# Reading an antibody interface on a NUDIX hydrolase

The surface this antibody Fv covers, on a NUDIX hydrolase from Rhodospirillales, is mostly helical, bordered by loops, and mixes hydrophobic with charged side chains. All structures and binding effects here are computed, not measured.

Target: MLRPRPVEQSCVVPYRMTETGMEFALITSRNTGRWIVPKGTVEPNMTPAASAAKEALEEAGLLGETGTEPLGEYFYSKFGRVYRVEIYPLLVTRELDDWDEKRFRKREWVGAADALFRITETLVQDAIRLLAETDGHIASPPR

Starting design: VH: QVQLVQSGAEVKKPGESVKVSCKASGYTFTFYAIHWVRQAPGQGLEWMGWIILSNGNPQYNEKFKGRVTITADKSTSTAYMELSSLRSEDTAVYYCARGDLIAHYWGQGTTVTVSS VL: DIQMTQSPSSLSASVGDRVTITCKASQNISSFLAWYQQKPGKAPKLLISSASRLQSGVPSRFSGSGSGTDFTLTISSLQPEDFATYFCQQFKTPPFTFGQGTKVEIK

Backbone model:
Amino acid sequence: MLRPRPVEQSCVVPYRMTETGMEFALITSRNTGRWIVPKGTVEPNMTPAASAAKEALEEAGLLGETGTEPLGEYFYSKFGRVYRVEIYPLLVTRELDDWDEKRFRKREWVGAADALFRITETLVQDAIRLLAETDGHIASPPR
Amino acid sequence: QVQLVQSGAEVKKPGESVKVSCKASGYTFTFYAIHWVRQAPGQGLEWMGWIILSNGNPQYNEKFKGRVTITADKSTSTAYMELSSLRSEDTAVYYCARGDLIAHYWGQGTTVTVSS
Amino acid sequence: DIQMTQSPSSLSASVGDRVTITCKASQNISSFLAWYQQKPGKAPKLLISSASRLQSGVPSRFSGSGSGTDFTLTISSLQPEDFATYFCQQFKTPPFTFGQGTKVEIK
Repeated sequence: MLRPRPVEQSCVVPYRMTETGMEFALITSRNTGRWIVPKGTVEPNMTPAASAAKEALEEAGLLGETGTEPLGEYFYSKFGRVYRVEIYPLLVTRELDDWDEKRFRKREWVGAADALFRITETLVQDAIRLLAETDGHIASPPR
Repeated sequence: QVQLVQSGAEVKKPGESVKVSCKASGYTFTFYAIHWVRQAPGQGLEWMGWIILSNGNPQYNEKFKGRVTITADKSTSTAYMELSSLRSEDTAVYYCARGDLIAHYWGQGTTVTVSS
Repeated sequence: DIQMTQSPSSLSASVGDRVTITCKASQNISSFLAWYQQKPGKAPKLLISSASRLQSGVPSRFSGSGSGTDFTLTISSLQPEDFATYFCQQFKTPPFTFGQGTKVEIK
């Protein structure tokens, strides 16, 4: 059997820089209330980065600049299907007070250590570490 | 401006406990963790543990086998490290550090001397 | 726990020398490694984060490289103020362990 194409997914790690450090925006999942980042299936006519940015707007009310390069990616298998998840940085420039999924999800800004404690997905944790250790420079274009 | 100011030097006898304070200023205390690191005379650095201030959850280096307790008082922006059942080998300088994972900001250190 | 092993434990060097210090992790830590400089009686000072990212205000003669398990701190032309002890630390998994240190002495 030829190797089937994976189901394409993407997510963003929303962050901002403050005078004293970097902060990350996390949201709760709708079903379990676990702390997560905005994520969804990549739409057929969008780039993975653009699709993840759309999820950030809908799920978290966040707008900003996505990176052009993923911070990482991983594959996993579930029920005979292969999934590919790309992780992008989102430098948040605007936070909405009202958004599509506000009544279903909490949104909270936290530092890197707290974000790592709350997030259980290892590859998302690695992206948070990478952003925090570089002060976001890997996510920004060259000066 | 981020600043970490630690309590003063302590002299203790074996079997006693010591509690070192670390008062933080210049940032939102609950957004970050406080690490505790010690250094015996002439020796390297040893990570003791940290506390995540948003939820008060500490994590410890198991090497200390339940002798270390890390706490914080959010109302005073102060973290504490208590080391119990002191031994002469616990003689060291104890540092607190604010970690965005990486310890960018360090306290001045607190010398704890354990002698009979 | 992830063990961090530095080499050498100490070295003697002259001003102007190229100095190389290595740090080896007992398991893959990706790029989640920091380098610190410590002078006697002082708290450690962060030099490099993410294995290779030079901190603000740190001279460009310092550089870091590596990923996975093998990491290097290089001082391209040693200066008098660089005689100190250097530590690596991993930030992948608690406990966030340090290497045992490398003392750089004048000779």

Numbering runs sequentially along each chain. Binder residues are marked VH or VL, and unmarked residues belong to the target. Each variant builds on the current lead, initially the starting design.

## The VL loops and CDR-H3

Q: Is binding better after changing VL serine 31 to arginine?

A: No, it is predicted to be worse. This CDR-L1 serine makes no steady contact, and the variant cannot be placed confidently, so contacts do not explain the loss.

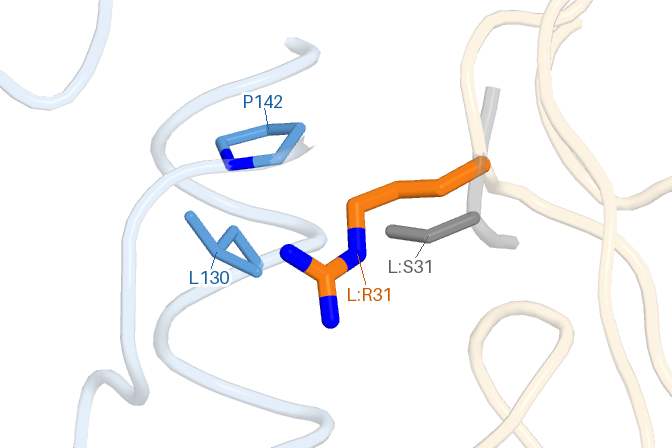
VL serine 31 to arginine, with the old side chain gray, the new one orange, and target Leu130 and Pro142 blue. These views use one predicted model apiece and draw its polar contacts as dashes; the text goes by what most predictions agree on, which may be fewer bonds.

Q: What would you expect from VH leucine 101 to threonine with VL serine 49 to tyrosine?

A: Expect weaker binding. VH Leu101 rests against Leu116 and Arg129, while framework VL Ser49 hydrogen-bonds to the Glu133 backbone. No reliable pose emerges. Threonine may offer too little hydrophobic surface, or tyrosine may crowd the site.

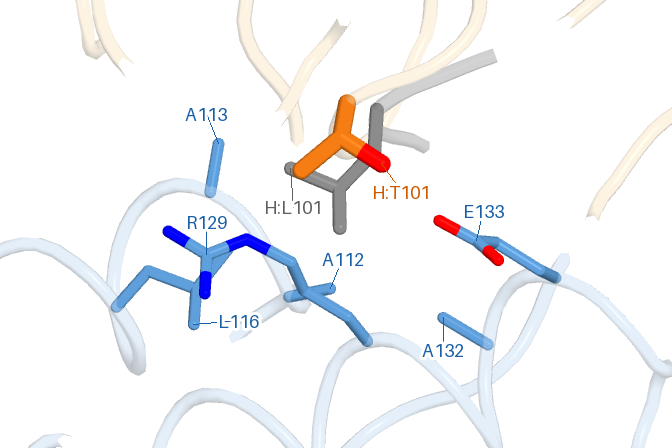
VH leucine 101 to threonine, with target Leu116, Arg129 and their neighbours.

Q: Would VH aspartate 100 to glutamate with VL serine 50 to asparagine hurt binding?

A: No, the pair is predicted to help, and becomes the current lead. VH Asp100 only grazes Ala112 and Ala132, whereas glutamate, one carbon longer, hydrogen-bonds to the Met22 backbone and presses against Ala132. In CDR-L2, VL Asn50 trades serine's hydrogen bond to Glu133 for packing against Thr134. Extra reach may help, but neither edit is tested alone.

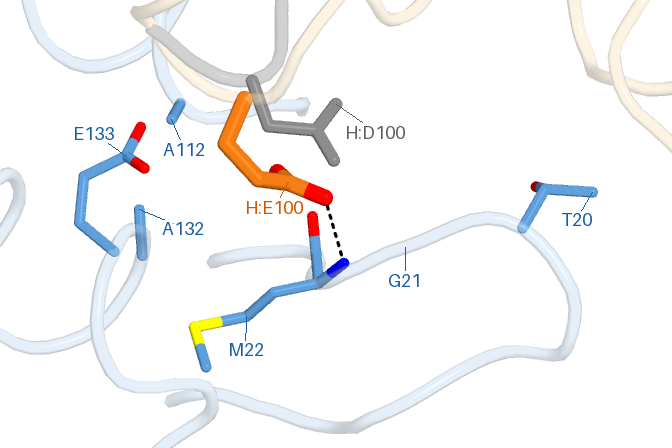
VH aspartate 100 to glutamate, with target residues including Met22, Ala112 and Ala132.

## Along the target helices

Q: Before VH alanine 33 to phenylalanine goes on an order sheet, does it hurt binding?

A: Yes, predicted binding suffers badly. This CDR-H1 alanine just brushes Ala113, and the variant finds no convincing pose. Perhaps there is no room for a ring.

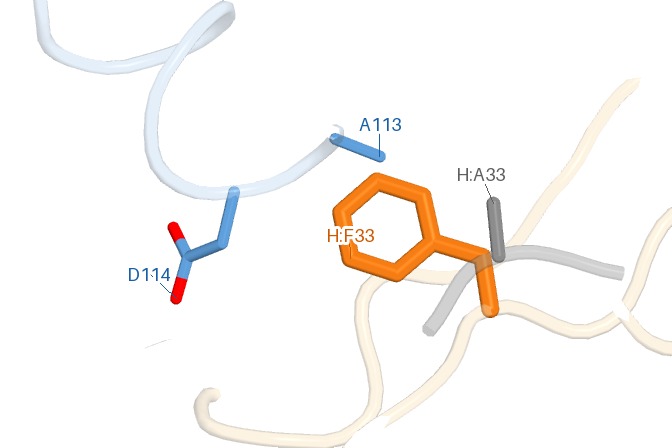
VH alanine 33 to phenylalanine, with target Ala113 and Asp114.

Q: How do VH asparagine 55 to isoleucine and VL phenylalanine 32 to arginine affect engagement?

A: Predicted engagement is far weaker. VH Asn55 only skims Phe117, but VL Phe32 lies across Asp126, Arg129 and Leu130. Losing that broad aromatic contact is a plausible cause, though the variant's pose is uncertain.

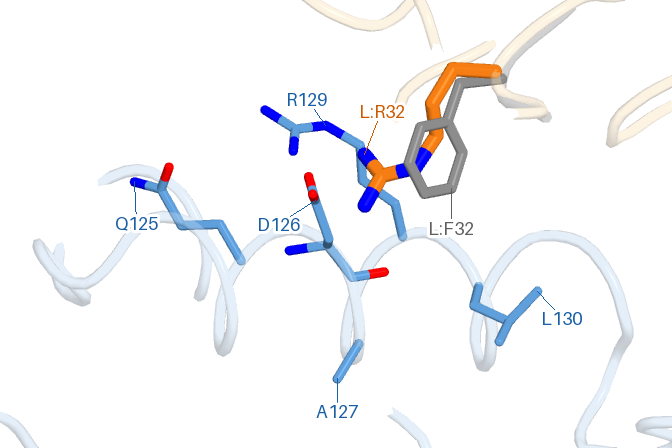
VL phenylalanine 32 to arginine, laid onto the current lead's pose beside target Asp126, Arg129 and Leu130.

Q: Is binding better after VL asparagine 50 to arginine and VL phenylalanine 91 to leucine?

A: No, it is computed to be far worse. VL Asn50 sits against Thr134, and VL Phe91, in CDR-L3, against Glu133. Without a dependable new pose, either the long charged arginine or the missing ring could be responsible.

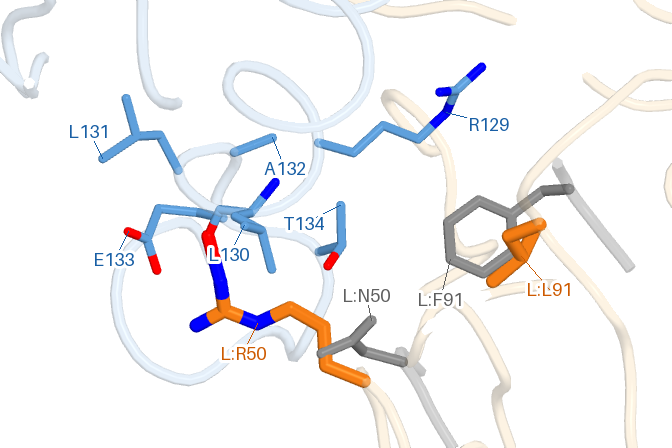
VL asparagine 50 to arginine and phenylalanine 91 to leucine, with target Arg129 through Thr134.

Q: What would you expect from VH tyrosine 32 to asparagine, VL phenylalanine 32 to isoleucine and VL phenylalanine 91 to leucine?

A: Expect much weaker binding. Three rings go at once: VH Tyr32, which hydrogen-bonds to the Thr20 backbone, and the VL pair covering Asp126, Arg129, Leu130 and Glu133. Smaller side chains may fall short, but no trustworthy pose shows which loss matters.

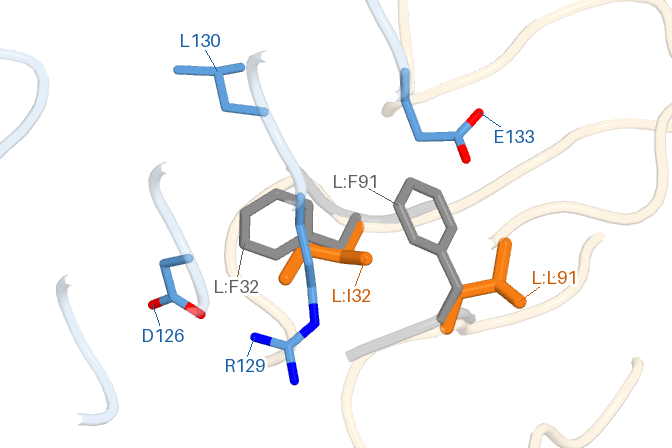
VL phenylalanine 32 to isoleucine and phenylalanine 91 to leucine, laid onto the current lead's pose beside target Asp126, Arg129, Leu130 and Glu133.

Q: Would VL phenylalanine 32 to arginine hurt on its own?

A: Yes, it is predicted to hurt severely, even without the VH Asn55 edit. Again the binder cannot be placed with confidence. Although arginine could pair with Asp126, it probably replaces the ring poorly against Leu130 and may repel Arg129. The current lead stands.

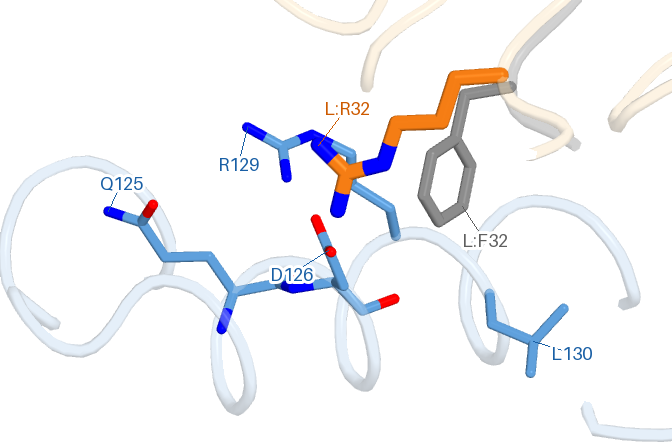
VL phenylalanine 32 to arginine, overlaid on the current lead's pose with target Gln125, Asp126, Arg129 and Leu130.

## CDR-H1 and CDR-H2

Q: Would ordering VH phenylalanine 31 to serine, tryptophan 50 to leucine and leucine 53 to threonine together cost any binding?

A: No, predicted binding improves, and this becomes the current lead. VH Ser31 hydrogen-bonds to Thr20, replacing the ring's contact with Glu23. VH Leu50 meets Phe117, whereas tryptophan meets Ala113. VH position 53 has no steady contact either way.

The pose also shifts. VH Gln59 gains contact with Phe117, VH Glu100 bonds to the Ala113 backbone, and VH Leu101 reaches Ala113. Hydrogen bonds from VH Ser54 to Asp114 and VL Ser49 to the Glu133 backbone disappear. Smaller side chains may let the binder resettle, but no single edit can be credited.

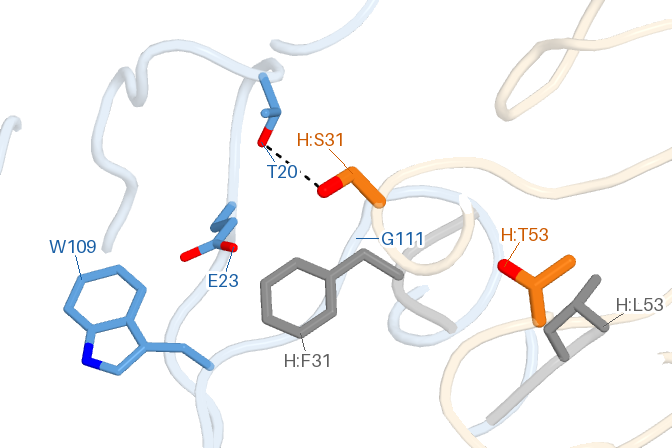
VH phenylalanine 31 to serine and leucine 53 to threonine, with target Thr20, Glu23, Trp109 and Gly111.

Q: What happens to engagement with VH leucine 50 to histidine and VH isoleucine 52 to tryptophan?

A: Modelled engagement drops sharply. VH Leu50 leans on Phe117, and VH Ile52 on Ala113 and Asp114. The variant has no reliable pose; histidine's polarity or tryptophan's bulk may spoil this packing.

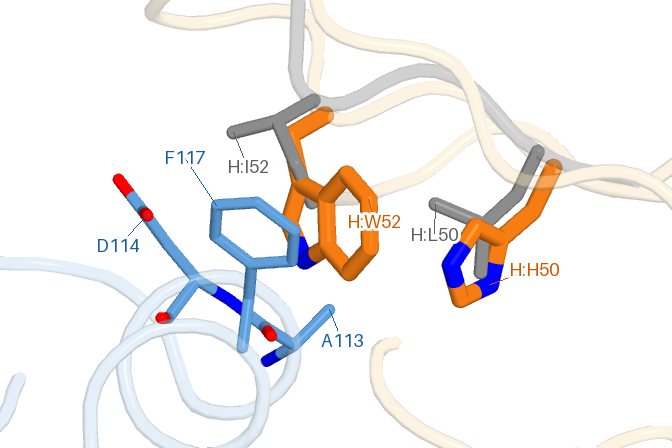
VH leucine 50 to histidine and isoleucine 52 to tryptophan, with target Ala113, Asp114 and Phe117.

## Around target Asp126 and Thr20

Q: Is binding better after VL lysine 92 to arginine?

A: Better, yes, by prediction, giving a new current lead. Both CDR-L3 residues form a salt bridge with Asp126 and hydrogen-bond through their backbone to Arg129, despite its like charge. Arginine also packs against Arg129, perhaps helped by its flat guanidinium group.

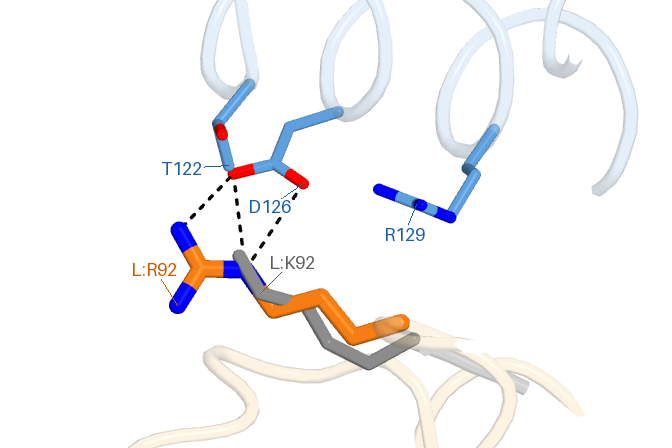
VL lysine 92 to arginine, with target Thr122, Asp126 and Arg129.

Q: What would you expect from VL arginine 92 to valine?

A: Expect far weaker binding. Valine keeps the backbone bond and packing with Arg129 and removes the like charge, but loses the Asp126 salt bridge. That bridge apparently outweighs any repulsion.

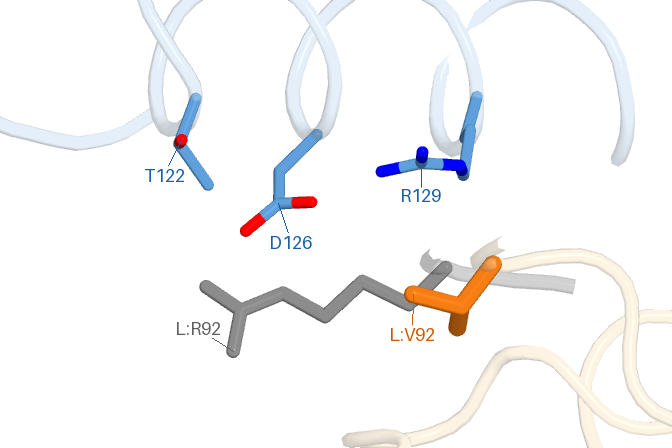
VL arginine 92 to valine, with target Thr122, Asp126 and Arg129.

Q: Would VH tyrosine 32 to lysine with VL serine 30 to asparagine hurt?

A: No, the pair is expected to help, and joins the current lead. VH Lys32 keeps the bond to the Thr20 backbone without tyrosine's packing. VL Ser30 scarcely reaches Pro142, whereas VL Asn30 hydrogen-bonds to Asp126, a possible source of the gain. Meanwhile VH Ser31 swaps its Thr20 bond for packing, VH Leu101 leaves Ala113, and VH Ile102 leaves Glu133.

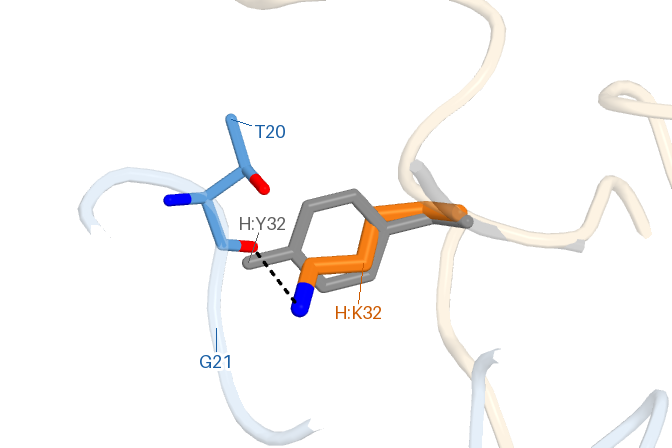
VH tyrosine 32 to lysine, with target Thr20 and Gly21.

## Around target Ala113

Q: Before anyone orders VH isoleucine 52 to phenylalanine with VH glutamate 100 to proline, does the pair hurt?

A: Yes, computed binding suffers greatly, and the current lead stands. VH Phe52 keeps contact with Ala113 and Asp114 and adds Phe117. VH Pro100 touches Ala132 and Glu133, giving up glutamate's packing along Gly111 to Ala113 and its bond to the Ala113 backbone. VH Thr28 and VH Leu101 gain packing, but VL Ser49, VL Asn50 and VL Arg53 lose contacts with Glu133. Added packing seemingly cannot replace the lost hydrogen bonds.

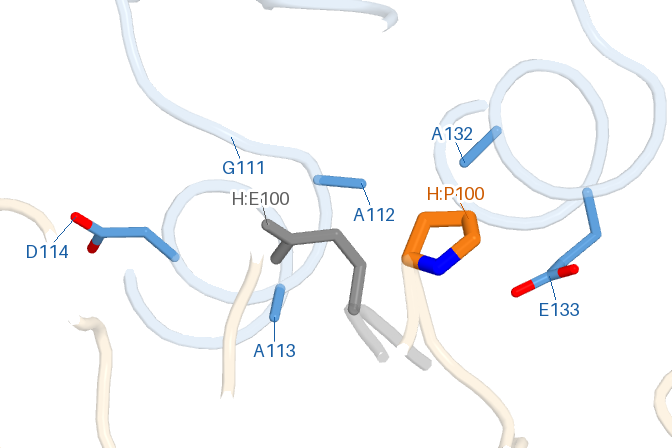
VH glutamate 100 to proline, with target Gly111 through Asp114, Ala132 and Glu133.

## The whole interface

The best design carries VH Ser31, Lys32, Leu50, Thr53 and Glu100 with VL Asn30, Asn50 and Arg92. It is predicted to bind far better than the start, through a confidently modelled interface.

Final design: VH: QVQLVQSGAEVKKPGESVKVSCKASGYTFTSKAIHWVRQAPGQGLEWMGLIITSNGNPQYNEKFKGRVTITADKSTSTAYMELSSLRSEDTAVYYCARGELIAHYWGQGTTVTVSS VL: DIQMTQSPSSLSASVGDRVTITCKASQNINSFLAWYQQKPGKAPKLLISNASRLQSGVPSRFSGSGSGTDFTLTISSLQPEDFATYFCQQFRTPPFTFGQGTKVEIK

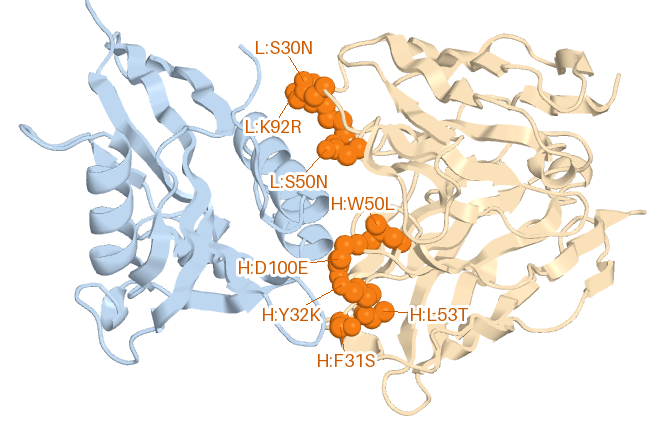
The final complex, with the target pale blue, the binder pale orange, and side chains that differ from the start as orange spheres.

The predictions most clearly favor a positive side chain at VL 92, preferably arginine, facing Asp126, and phenylalanine at VL 32 across Asp126, Arg129 and Leu130. Less directly, grouped edits support aliphatic residues at VH 50, 52 and 101 around Ala113, Leu116 and Phe117, and a ring at VL 91 against Glu133. They also support hydrogen-bonding side chains at VH 100, VH 32 and VL 30, reaching the Ala113 backbone, the Thr20 backbone and Asp126 respectively.

The predictions disfavor a bulky ring at VH 33, arginine at VL 31 or 32, and giving up the Asp126 salt bridge.